# A Small Binder for a Mycoplasma Cysteine Hydrolase

A tyrosine stands out on this patch of the target: a broad aromatic ring with a polar hydroxyl, directly after a proline in the chain. What should a binder set against it, and against the surface around it? The target is an isochorismatase family cysteine hydrolase from Mycoplasma, and the binder is a single chain of 64 residues.

Target sequence: MNKRLLIVVDMLNGFAYEGALASNNIKDIIPTIQDIVQNFDNNLFVCDHHYEDDLEMQVYPQHCLANSTQAQIVPQLQPYVKEILYKNTTNAFWDIPVNLWDKYDEFYIVGCCSDICVLQLTLSLKTYLNKLHADKKIFVYKDAIATYDAPQHDAKEFNKFAIELLKNAGVIVKRWEM

Starting binder sequence: MSLAEQFKEILEERGPEAFFAAFRELVEEMRANGYSEELLEIFVEAFKPHFPPEYGPYFEEALR

Folding the sequences together gives this model.
């Protein structure tokens, strides 16, 4: 049996329930992720963990500050968390120790936002594995990723673009099946 | 070990009284850390299905 890792990106109160970046689109994928996480032996939650002087706060409204409720994993997923890793940028790849990638045969990515943190991590991992000639599979469950709606940012369009970019890079995109 | 797995071990090894004492402490710690009562209710509801339904009243007591 192939050893699988589920990576759950930014499923935090600050993206689902409260704060400047909260979106019902992220809240709406929680039940699907709750089902997925129970079908994996191993998971890693990668979580925004910001301080006020982080450079990224010059681009985004202040969110998910360390020690705030916004920075906490959404309550429906809390019972299932095995490993947590903090990041202060949109790309968790910089924070994940490279020896983690050696421990698993397959990687599964869910969470938010599809076109930002999910896309950046997934493509970074794909190109890293390509560089090492490591023929390991990367999966994304398209019904378990989401992004926000804003002026000049239509969530459906940006979600579609993110999925297209993942497919073009050789990431396996599929629906979660019960 | 996940939190759900840790609490299953407490229940199996030490019984229901030890389990719910530990669970109450967890909920109170989350409350002290700023969790709203709404988010605490959601947390408890996510936890309950891992355990037999006769424990429902004990989970409700942790919210009080």
């Amino acid at each position: 049996m192939n050893k699988r890792l589920l990576i759950v990106v930014d499923m935090l109160n600050g993206f689902a329930y409260e704060g400047a970046l909260a979106s019902n689109n992220i809240k709406d994928i929680i039940p699907t992720i709750q089902d997925i996480v129970q079908n994996f032996d191993n998971n890693l939650f990668v979580c925004d963990h910001h301080y006020e002087d982080d450079l990224e706060m010059q681009v985004y409204p202040q969110h998910c500050l360390a020690n705030s409720t916004q920075a906490q994993i959404v309550p429906q997923l809390q019972p299932y968390v095995k490993e947590i890793l903090y990041k202060n940028t949109t790309n968790a790849f910089w924070d994940i120790p490279v020896n983690l990638w050696d421990k698993y045969d397959e990687f599964y990515i869910v969470g938010c936002c599809s076109d930002i943190c999910v896309l950046q991590l997934t493509l970074s991992l794909k190109t890293y594995l390509n560089k090492l000639h490591a023929d390991k599979k990367i999966f994304v469950y398209k019904d378990a990723i989401a992004t926000y709606d804003a002026p000049q940012h239509d969530a459906k369009e940006f979600n579609k673009f993110a999925i297209e970019l993942l497919k073009n890079a050789g990431v396996i995109v599929k629906r979660w099946e019960m | 070990m996940s939190l759900a797995e840790q609490f299953k071990e407490i229940l199996e090894e030490r019984g229901p009284e030890a389990f719910f004492a530990a669970f109450r402490e967890l909920v109170e710690e989350m409350r002290a850390n700023g969790y709203s009562e709404e988010l605490l209710e959601i947390f408890v509801e996510a936890f309950k299905p891992h355990f037999p339904p006769e424990y429902g009243p004990y989970f409700e007591e942790a919210l009080r």

The tyrosine is the target's Tyr80. Near it lie Pro75, Gln76, Gln78 and Pro79, with Tyr17, Thr69 and Gln72 to one side and the positive charge of Lys82 to the other. The binder meets this patch with its first helix, its third helix and the loop between helices 2 and 3.

Structures and outcomes alike are computed, not measured; the binding effects described here are plausible, but they remain predictions. Each variant is compared with the baseline, the best design so far, and replaces it only if it is predicted to bind more tightly.

## Helix 3, from Pro75 to Tyr80

Problem: Two residues of the binder's helix 3 change together, L39P and F43A. In the baseline, Leu39 rests against the target's Tyr17 and Pro75, while Phe43 covers Gln78 and Pro79. Can the helix do without both side chains?

Solution: The variant is predicted to bind much more weakly, and the baseline stays. The prediction no longer settles on a trustworthy placement, so there are no new contacts to read. Proline tends to break helices and alanine offers little surface, so either swap could be responsible; the pair cannot say which.

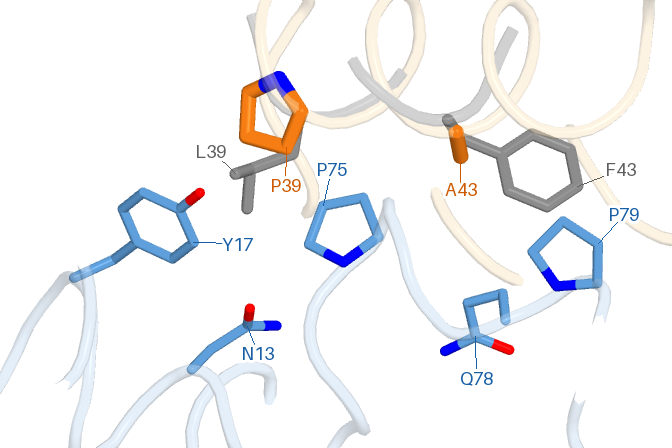
Close-up of L39P and F43A, with the old side chains gray, the new ones orange and the target's Asn13, Tyr17, Pro75, Gln78 and Pro79 blue. Throughout, dashed lines are the polar contacts of just the one model drawn; a bond that most other predictions lack is treated as absent in the text.

Problem: Further along helix 3, the binder's His50 hydrogen-bonds to the target's Tyr80 and lies against it. What happens with H50L, which keeps some bulk but gives up the polar ring?

Solution: This variant is predicted to bind much more tightly, and it becomes the baseline. Leu50 still rests on Tyr80, without the hydrogen bond, and the binder's Ile42 now also reaches Tyr17. A likely reason is that a greasy side chain suits the tyrosine ring and has no polar group to strip of water.

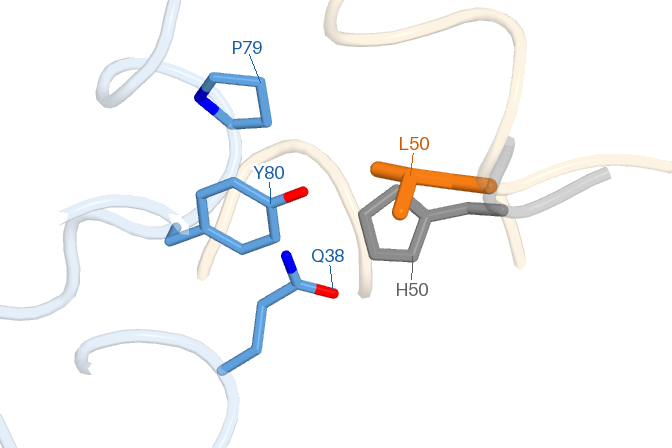
Close-up of H50L, with the target's Gln38, Pro79 and Tyr80.

## Helix 1 beside Lys82, and its neighbor Phe43

Problem: The binder's Lys8 sits on helix 1 and has no steady contact with the target. Does K8R, one positive side chain for another, change anything?

Solution: Binding is predicted to be about the same, so the baseline stays. Arg8 finds no steady contact either. With the charge kept and nothing touched, little difference is to be expected.

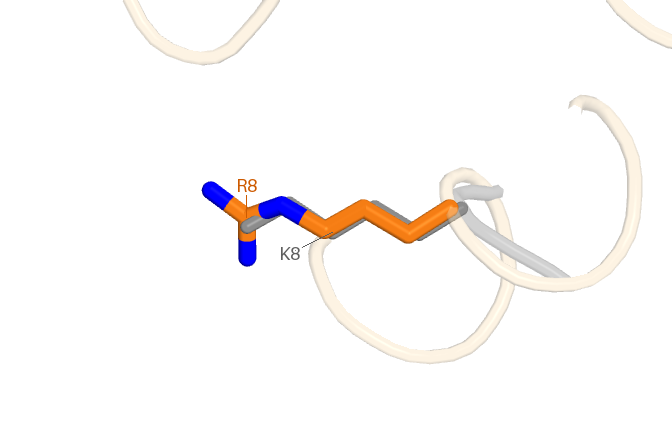
Close-up of K8R, where no target residue is close enough to be drawn.

Problem: Near the start of helix 1, the binder's Leu3 lies against the target's Pro79, and its backbone hydrogen-bonds to the backbone there. What does L3E do?

Solution: It is predicted to bind more weakly, and the baseline is kept. Glu3 makes only faint contact with Gln78, Pro79 and Val81, and the backbone hydrogen bond is gone. A charged side chain is probably a poor match for the greasy surface of a proline.

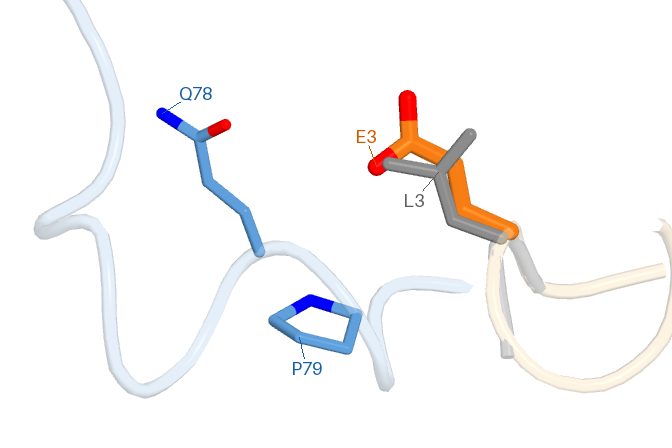
Close-up of L3E, with the target's Gln78 and Pro79.

Problem: Back on helix 3, the binder's Phe43 now covers the target's Pro75, Gln78 and Pro79. How does F43E, a negative charge in place of an aromatic ring, fare there?

Solution: Much weaker binding is predicted, and the baseline stands. Glu43 keeps Pro75 and Gln78 but loses Pro79. Elsewhere, Leu3 gives up both its contacts with Pro79 and Tyr35 its hydrogen bond to Gln78, though Ser2 gains Lys82 and Ala46 gains Pro79. The likely cost is a charge placed where the surface favors a greasy ring.

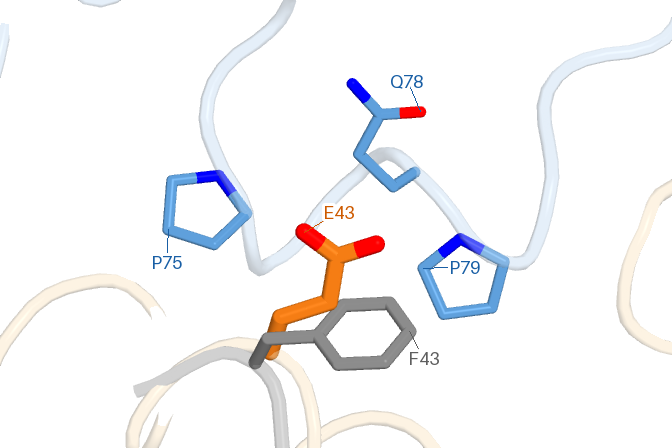
Close-up of F43E, with the target's Pro75, Gln78 and Pro79.

Problem: The binder's Glu5, on helix 1, forms a salt bridge with the target's Lys82. Is E5D, with the same charge on a shorter side chain, enough?

Solution: The variant is predicted to bind about equally well, so the baseline does not change. Asp5 has only slight contact with Lys82, and the salt bridge is no longer seen. The negative charge remains near the lysine, which may be why so little is lost.

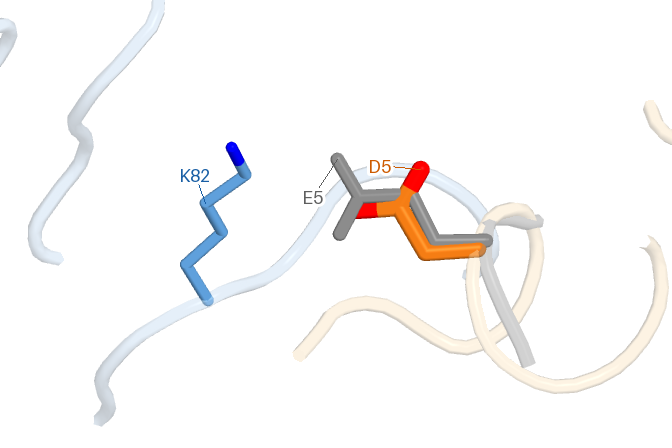
Close-up of E5D, with the target's Lys82.

## The loop at residue 35 and the start of the chain

Problem: In the loop before helix 3, the binder's Tyr35 lies over the target's Gln72 and hydrogen-bonds to Gln78. The variant pairs Y35L with P57E, on helix 4, where Pro57 has no steady contact. What comes of the two swaps together?

Solution: The pair is predicted to bind more tightly and becomes the new baseline. The contacts do not explain it: Leu35 only grazes Asn13, Thr69 and Gln72, Glu57 touches nothing steadily, and Ile42 loses Tyr17. Nor can the gain be assigned to one swap.

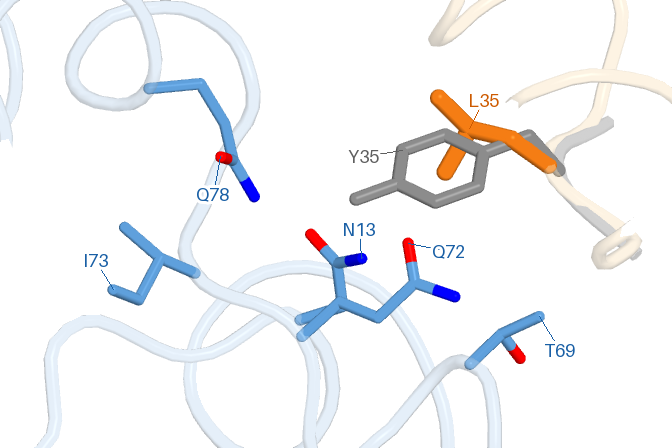
Close-up of Y35L, with the target's Asn13, Thr69, Gln72, Ile73 and Gln78.

Problem: Two greasy residues of the binder are exchanged for other greasy ones, L3F and L50M. Leu3 holds the target's Pro79 through its side chain and its backbone; Leu50 rests on Tyr80. Does the exact shape matter?

Solution: A large loss of binding is predicted, and the baseline remains. Phe3 has only light contact with Gln78, Pro79 and Val81, without the backbone hydrogen bond. Met50 keeps Tyr80 and adds Pro79, Ser2 gains Lys82, and Ala4 no longer lies against Pro79. The bulkier phenylalanine may fit poorly, but the swaps were not separated.

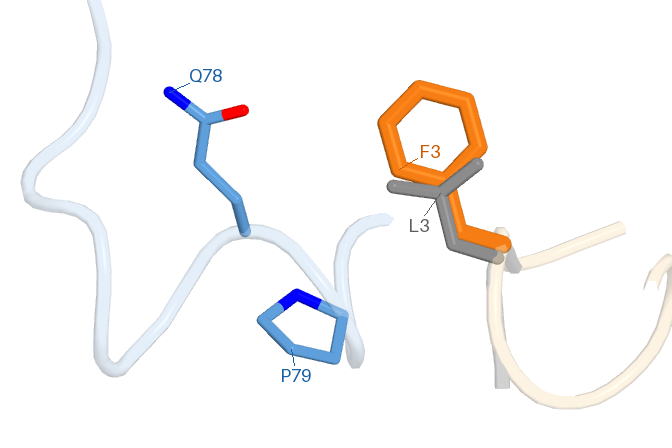
Close-up of L3F, with the target's Gln78 and Pro79.

Problem: The binder's Ser2, just ahead of helix 1, touches the target's Tyr80. What does the longer, greasier side chain of S2M do?

Solution: The variant is predicted to bind much more weakly, so the baseline holds. Met2 touches both Tyr80 and Lys82, while Glu5 loses its salt bridge with Lys82. Crowding by the larger side chain is a possible cause, although the contacts alone do not account for so large a drop.

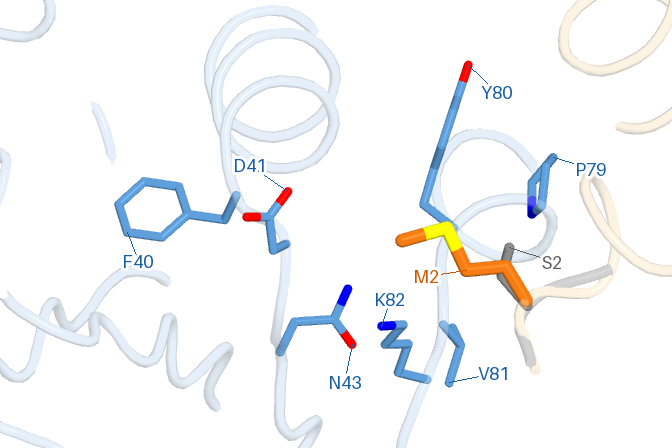
Close-up of S2M, with the target's Phe40, Asp41, Asn43, Pro79, Tyr80, Val81 and Lys82.

Problem: L3F appears again, this time with A46P. Leu3 has the same contacts with the target's Pro79 as before, and the binder's Ala46, within helix 3, sits against Gln76. How does this pair behave?

Solution: Binding is predicted to be much weaker, and the baseline is unchanged. No reliable placement emerges, so the new contacts are unknown. A proline within a helix is a plausible culprit, but L3F came with it and the blame cannot be divided.

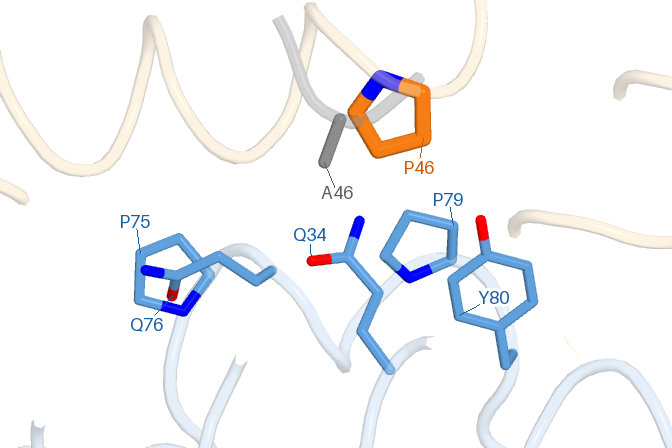
Close-up of A46P, with the variant laid onto the earlier design's pose beside the target's Gln34, Pro75, Gln76, Pro79 and Tyr80.

## The loop and helix 3 together

Problem: The binder's Leu35 only grazes the target's Asn13, Thr69 and Gln72. The next variant makes L35W together with R24K, on helix 2, where Arg24 has no steady contact. Can a large aromatic residue use this spot?

Solution: Tighter binding is predicted, and this variant becomes the baseline. Trp35 spreads over Thr69, Gln72, Pro75 and Gln78, and Ile42 touches Tyr17 again; Lys24 still has no steady contact. The tryptophan's broad surface is the likelier source of the gain, though the two swaps were made together.

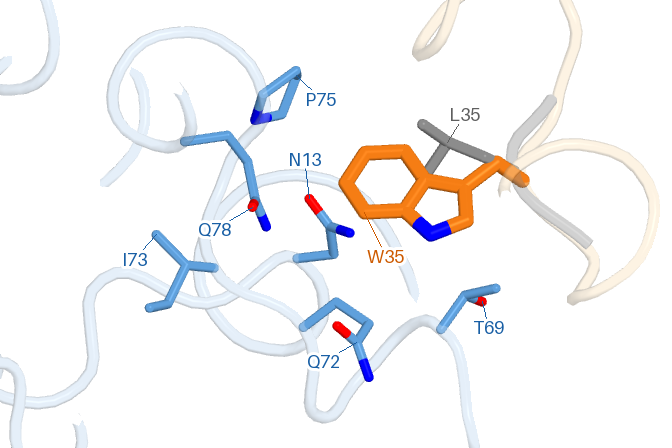
Close-up of L35W, with the target's Asn13, Thr69, Gln72, Ile73, Pro75 and Gln78.

Problem: The side chain of the binder's Ser2 now hydrogen-bonds to the backbone of the target's Pro79, and the residue also touches Tyr80. Phe43 covers Pro75, Gln78 and Pro79. What do S2L and F43K do together?

Solution: The variant is predicted to bind much more weakly, leaving the baseline in place. The predicted placement is too uncertain to show new contacts. Leucine cannot make the serine's side-chain hydrogen bond, and lysine puts a charge where a ring had been; either could contribute.

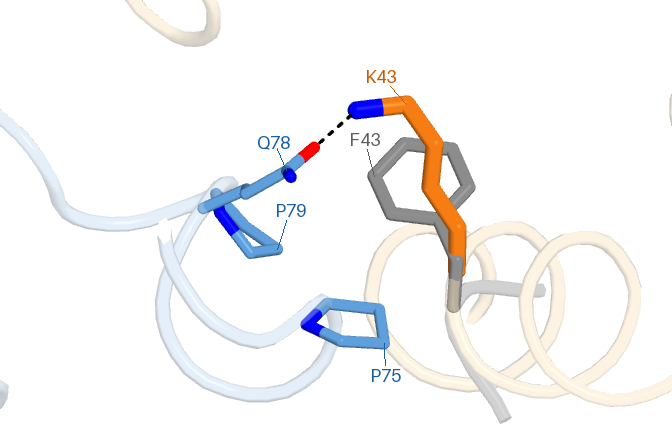
Close-up of F43K, with the target's Pro75, Gln78 and Pro79.

Problem: F43W trades one aromatic residue for a larger one, alongside N33D at the end of helix 2, where the binder's Asn33 lightly touches the target's Thr69. Is there room for the change?

Solution: Predicted binding is essentially unchanged, and the baseline stays. Trp43 covers Pro75 and Gln78 and hydrogen-bonds to Gln78, and Ala46 gains Pro79, but Leu3 loses both its contacts with Pro79. Asp33 touches Thr69 as lightly as before. Keeping a large aromatic surface at position 43 may be what preserves binding.

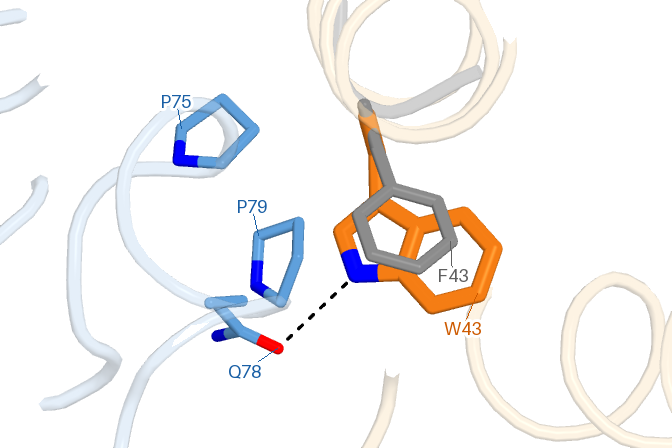
Close-up of F43W, with the target's Pro75, Gln78 and Pro79.

Problem: Two small residues of the binder grow, S2F and A46L. Ser2 bonds to the backbone of the target's Pro79 and touches Tyr80; Ala46 sits against Gln76. Does added bulk help?

Solution: Much weaker binding is predicted, and the baseline is retained. The placement is again unreliable, so no new contacts can be described. Both positions may be too tight for large side chains, but the pair does not show which one matters.

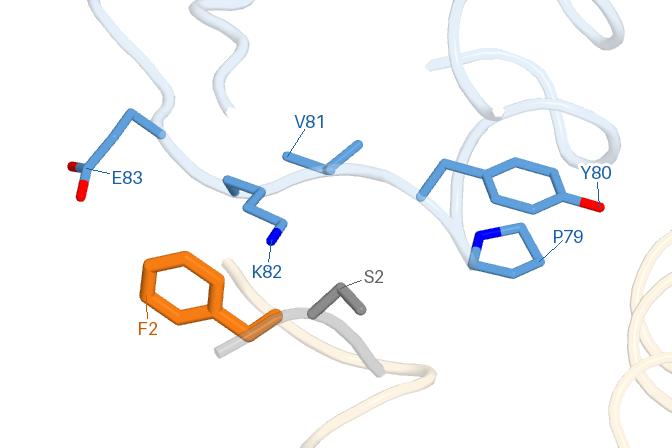
Close-up of S2F, with the target's Pro79, Tyr80, Val81, Lys82 and Glu83.

Problem: E5Q removes the charge that pairs with the target's Lys82, and L39V shortens the side chain resting on Tyr17 and Pro75. How much do these modest changes matter?

Solution: The pair is predicted to bind much more weakly, so the baseline stays. Gln5 makes slight contact with Lys82 and no salt bridge. Val39 keeps Pro75 but not Tyr17, which Ile42 loses as well, and Trp35 no longer reaches Thr69. Valine's smaller size may open a gap near Tyr17, though the lost charge could also count.

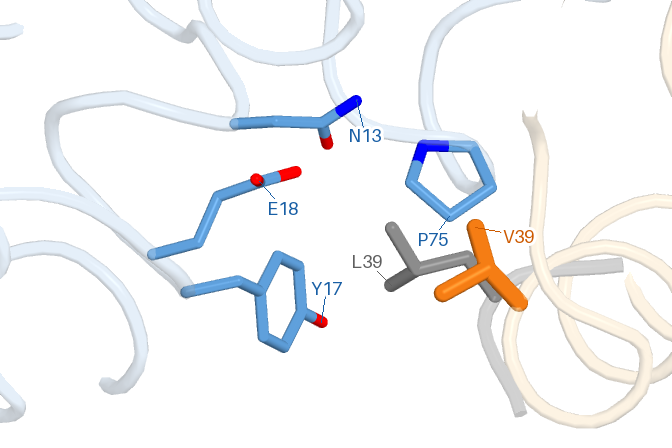
Close-up of L39V, with the target's Asn13, Tyr17, Glu18 and Pro75.

Problem: Two aromatic residues of the binder become smaller rings, W35F and F43H. Trp35 covers the target's Thr69, Gln72, Pro75 and Gln78; Phe43 covers Pro75, Gln78 and Pro79. Is any ring good enough?

Solution: The variant is predicted to bind much more weakly than the baseline, which is kept. Phe35 holds only Thr69 and Gln72, and His43 only Pro75, though Ser2 gains Lys82. Less aromatic surface, and a more polar ring at 43, probably both hurt, in proportions the pair leaves open.

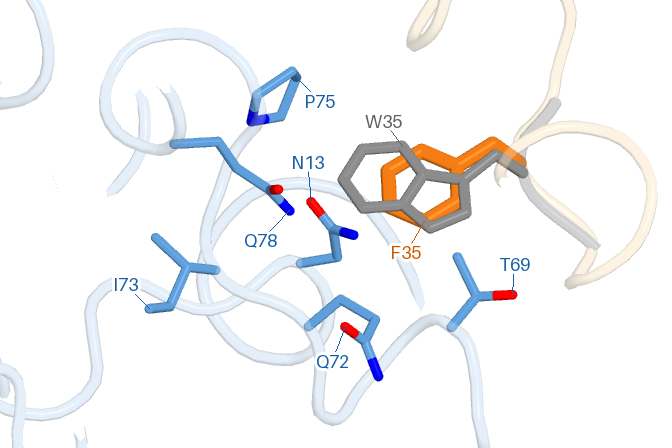
Close-up of W35F, with the target's Asn13, Thr69, Gln72, Ile73, Pro75 and Gln78.

The best design is therefore the variant that brought in Trp35 and Lys24, which also carries Leu50 and Glu57. It is predicted to bind much more tightly than the starting design.

Final binder sequence: MSLAEQFKEILEERGPEAFFAAFKELVEEMRANGWSEELLEIFVEAFKPLFPPEYGEYFEEALR

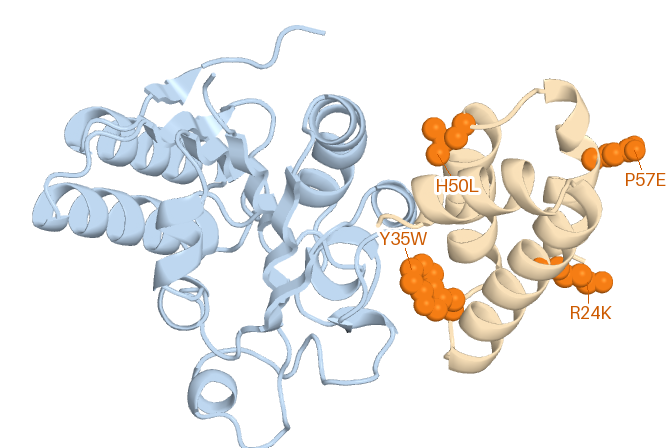
The whole final complex, with the target pale blue, the binder pale orange and the side chains that differ from the start shown as orange spheres.

## What this target wants from a binder

The predictions favor a greasy, well-filled surface along helix 3. Position 50 gives the clearest lesson: leucine against the target's Tyr80 is favored over histidine, even at the cost of a hydrogen bond. Position 43 needs a large, mostly greasy aromatic residue over Pro75 and Gln78. Phenylalanine and tryptophan both serve, glutamate alone does great harm, and alanine, lysine and histidine all fell in weaker pairs. Leucine at 39 and alanine at 46 look best kept, though their replacements were only tried in pairs.

In the loop, tryptophan at 35 is favored for its reach across Thr69, Gln72, Pro75 and Gln78, with the caution that each change there came with another.

At the start of the chain, position 2 calls for a small residue such as serine: methionine alone is costly, and leucine and phenylalanine fell in weaker pairs. Leucine suits position 3 beside Pro79 better than glutamate does, while phenylalanine there was never tested alone. Position 5 calls for a negative charge near Lys82; aspartate does about as well as glutamate, and the uncharged glutamine appeared only in a weaker pair.

What to avoid, then, is charge against the prolines, proline inside helix 3, and bulk at position 2.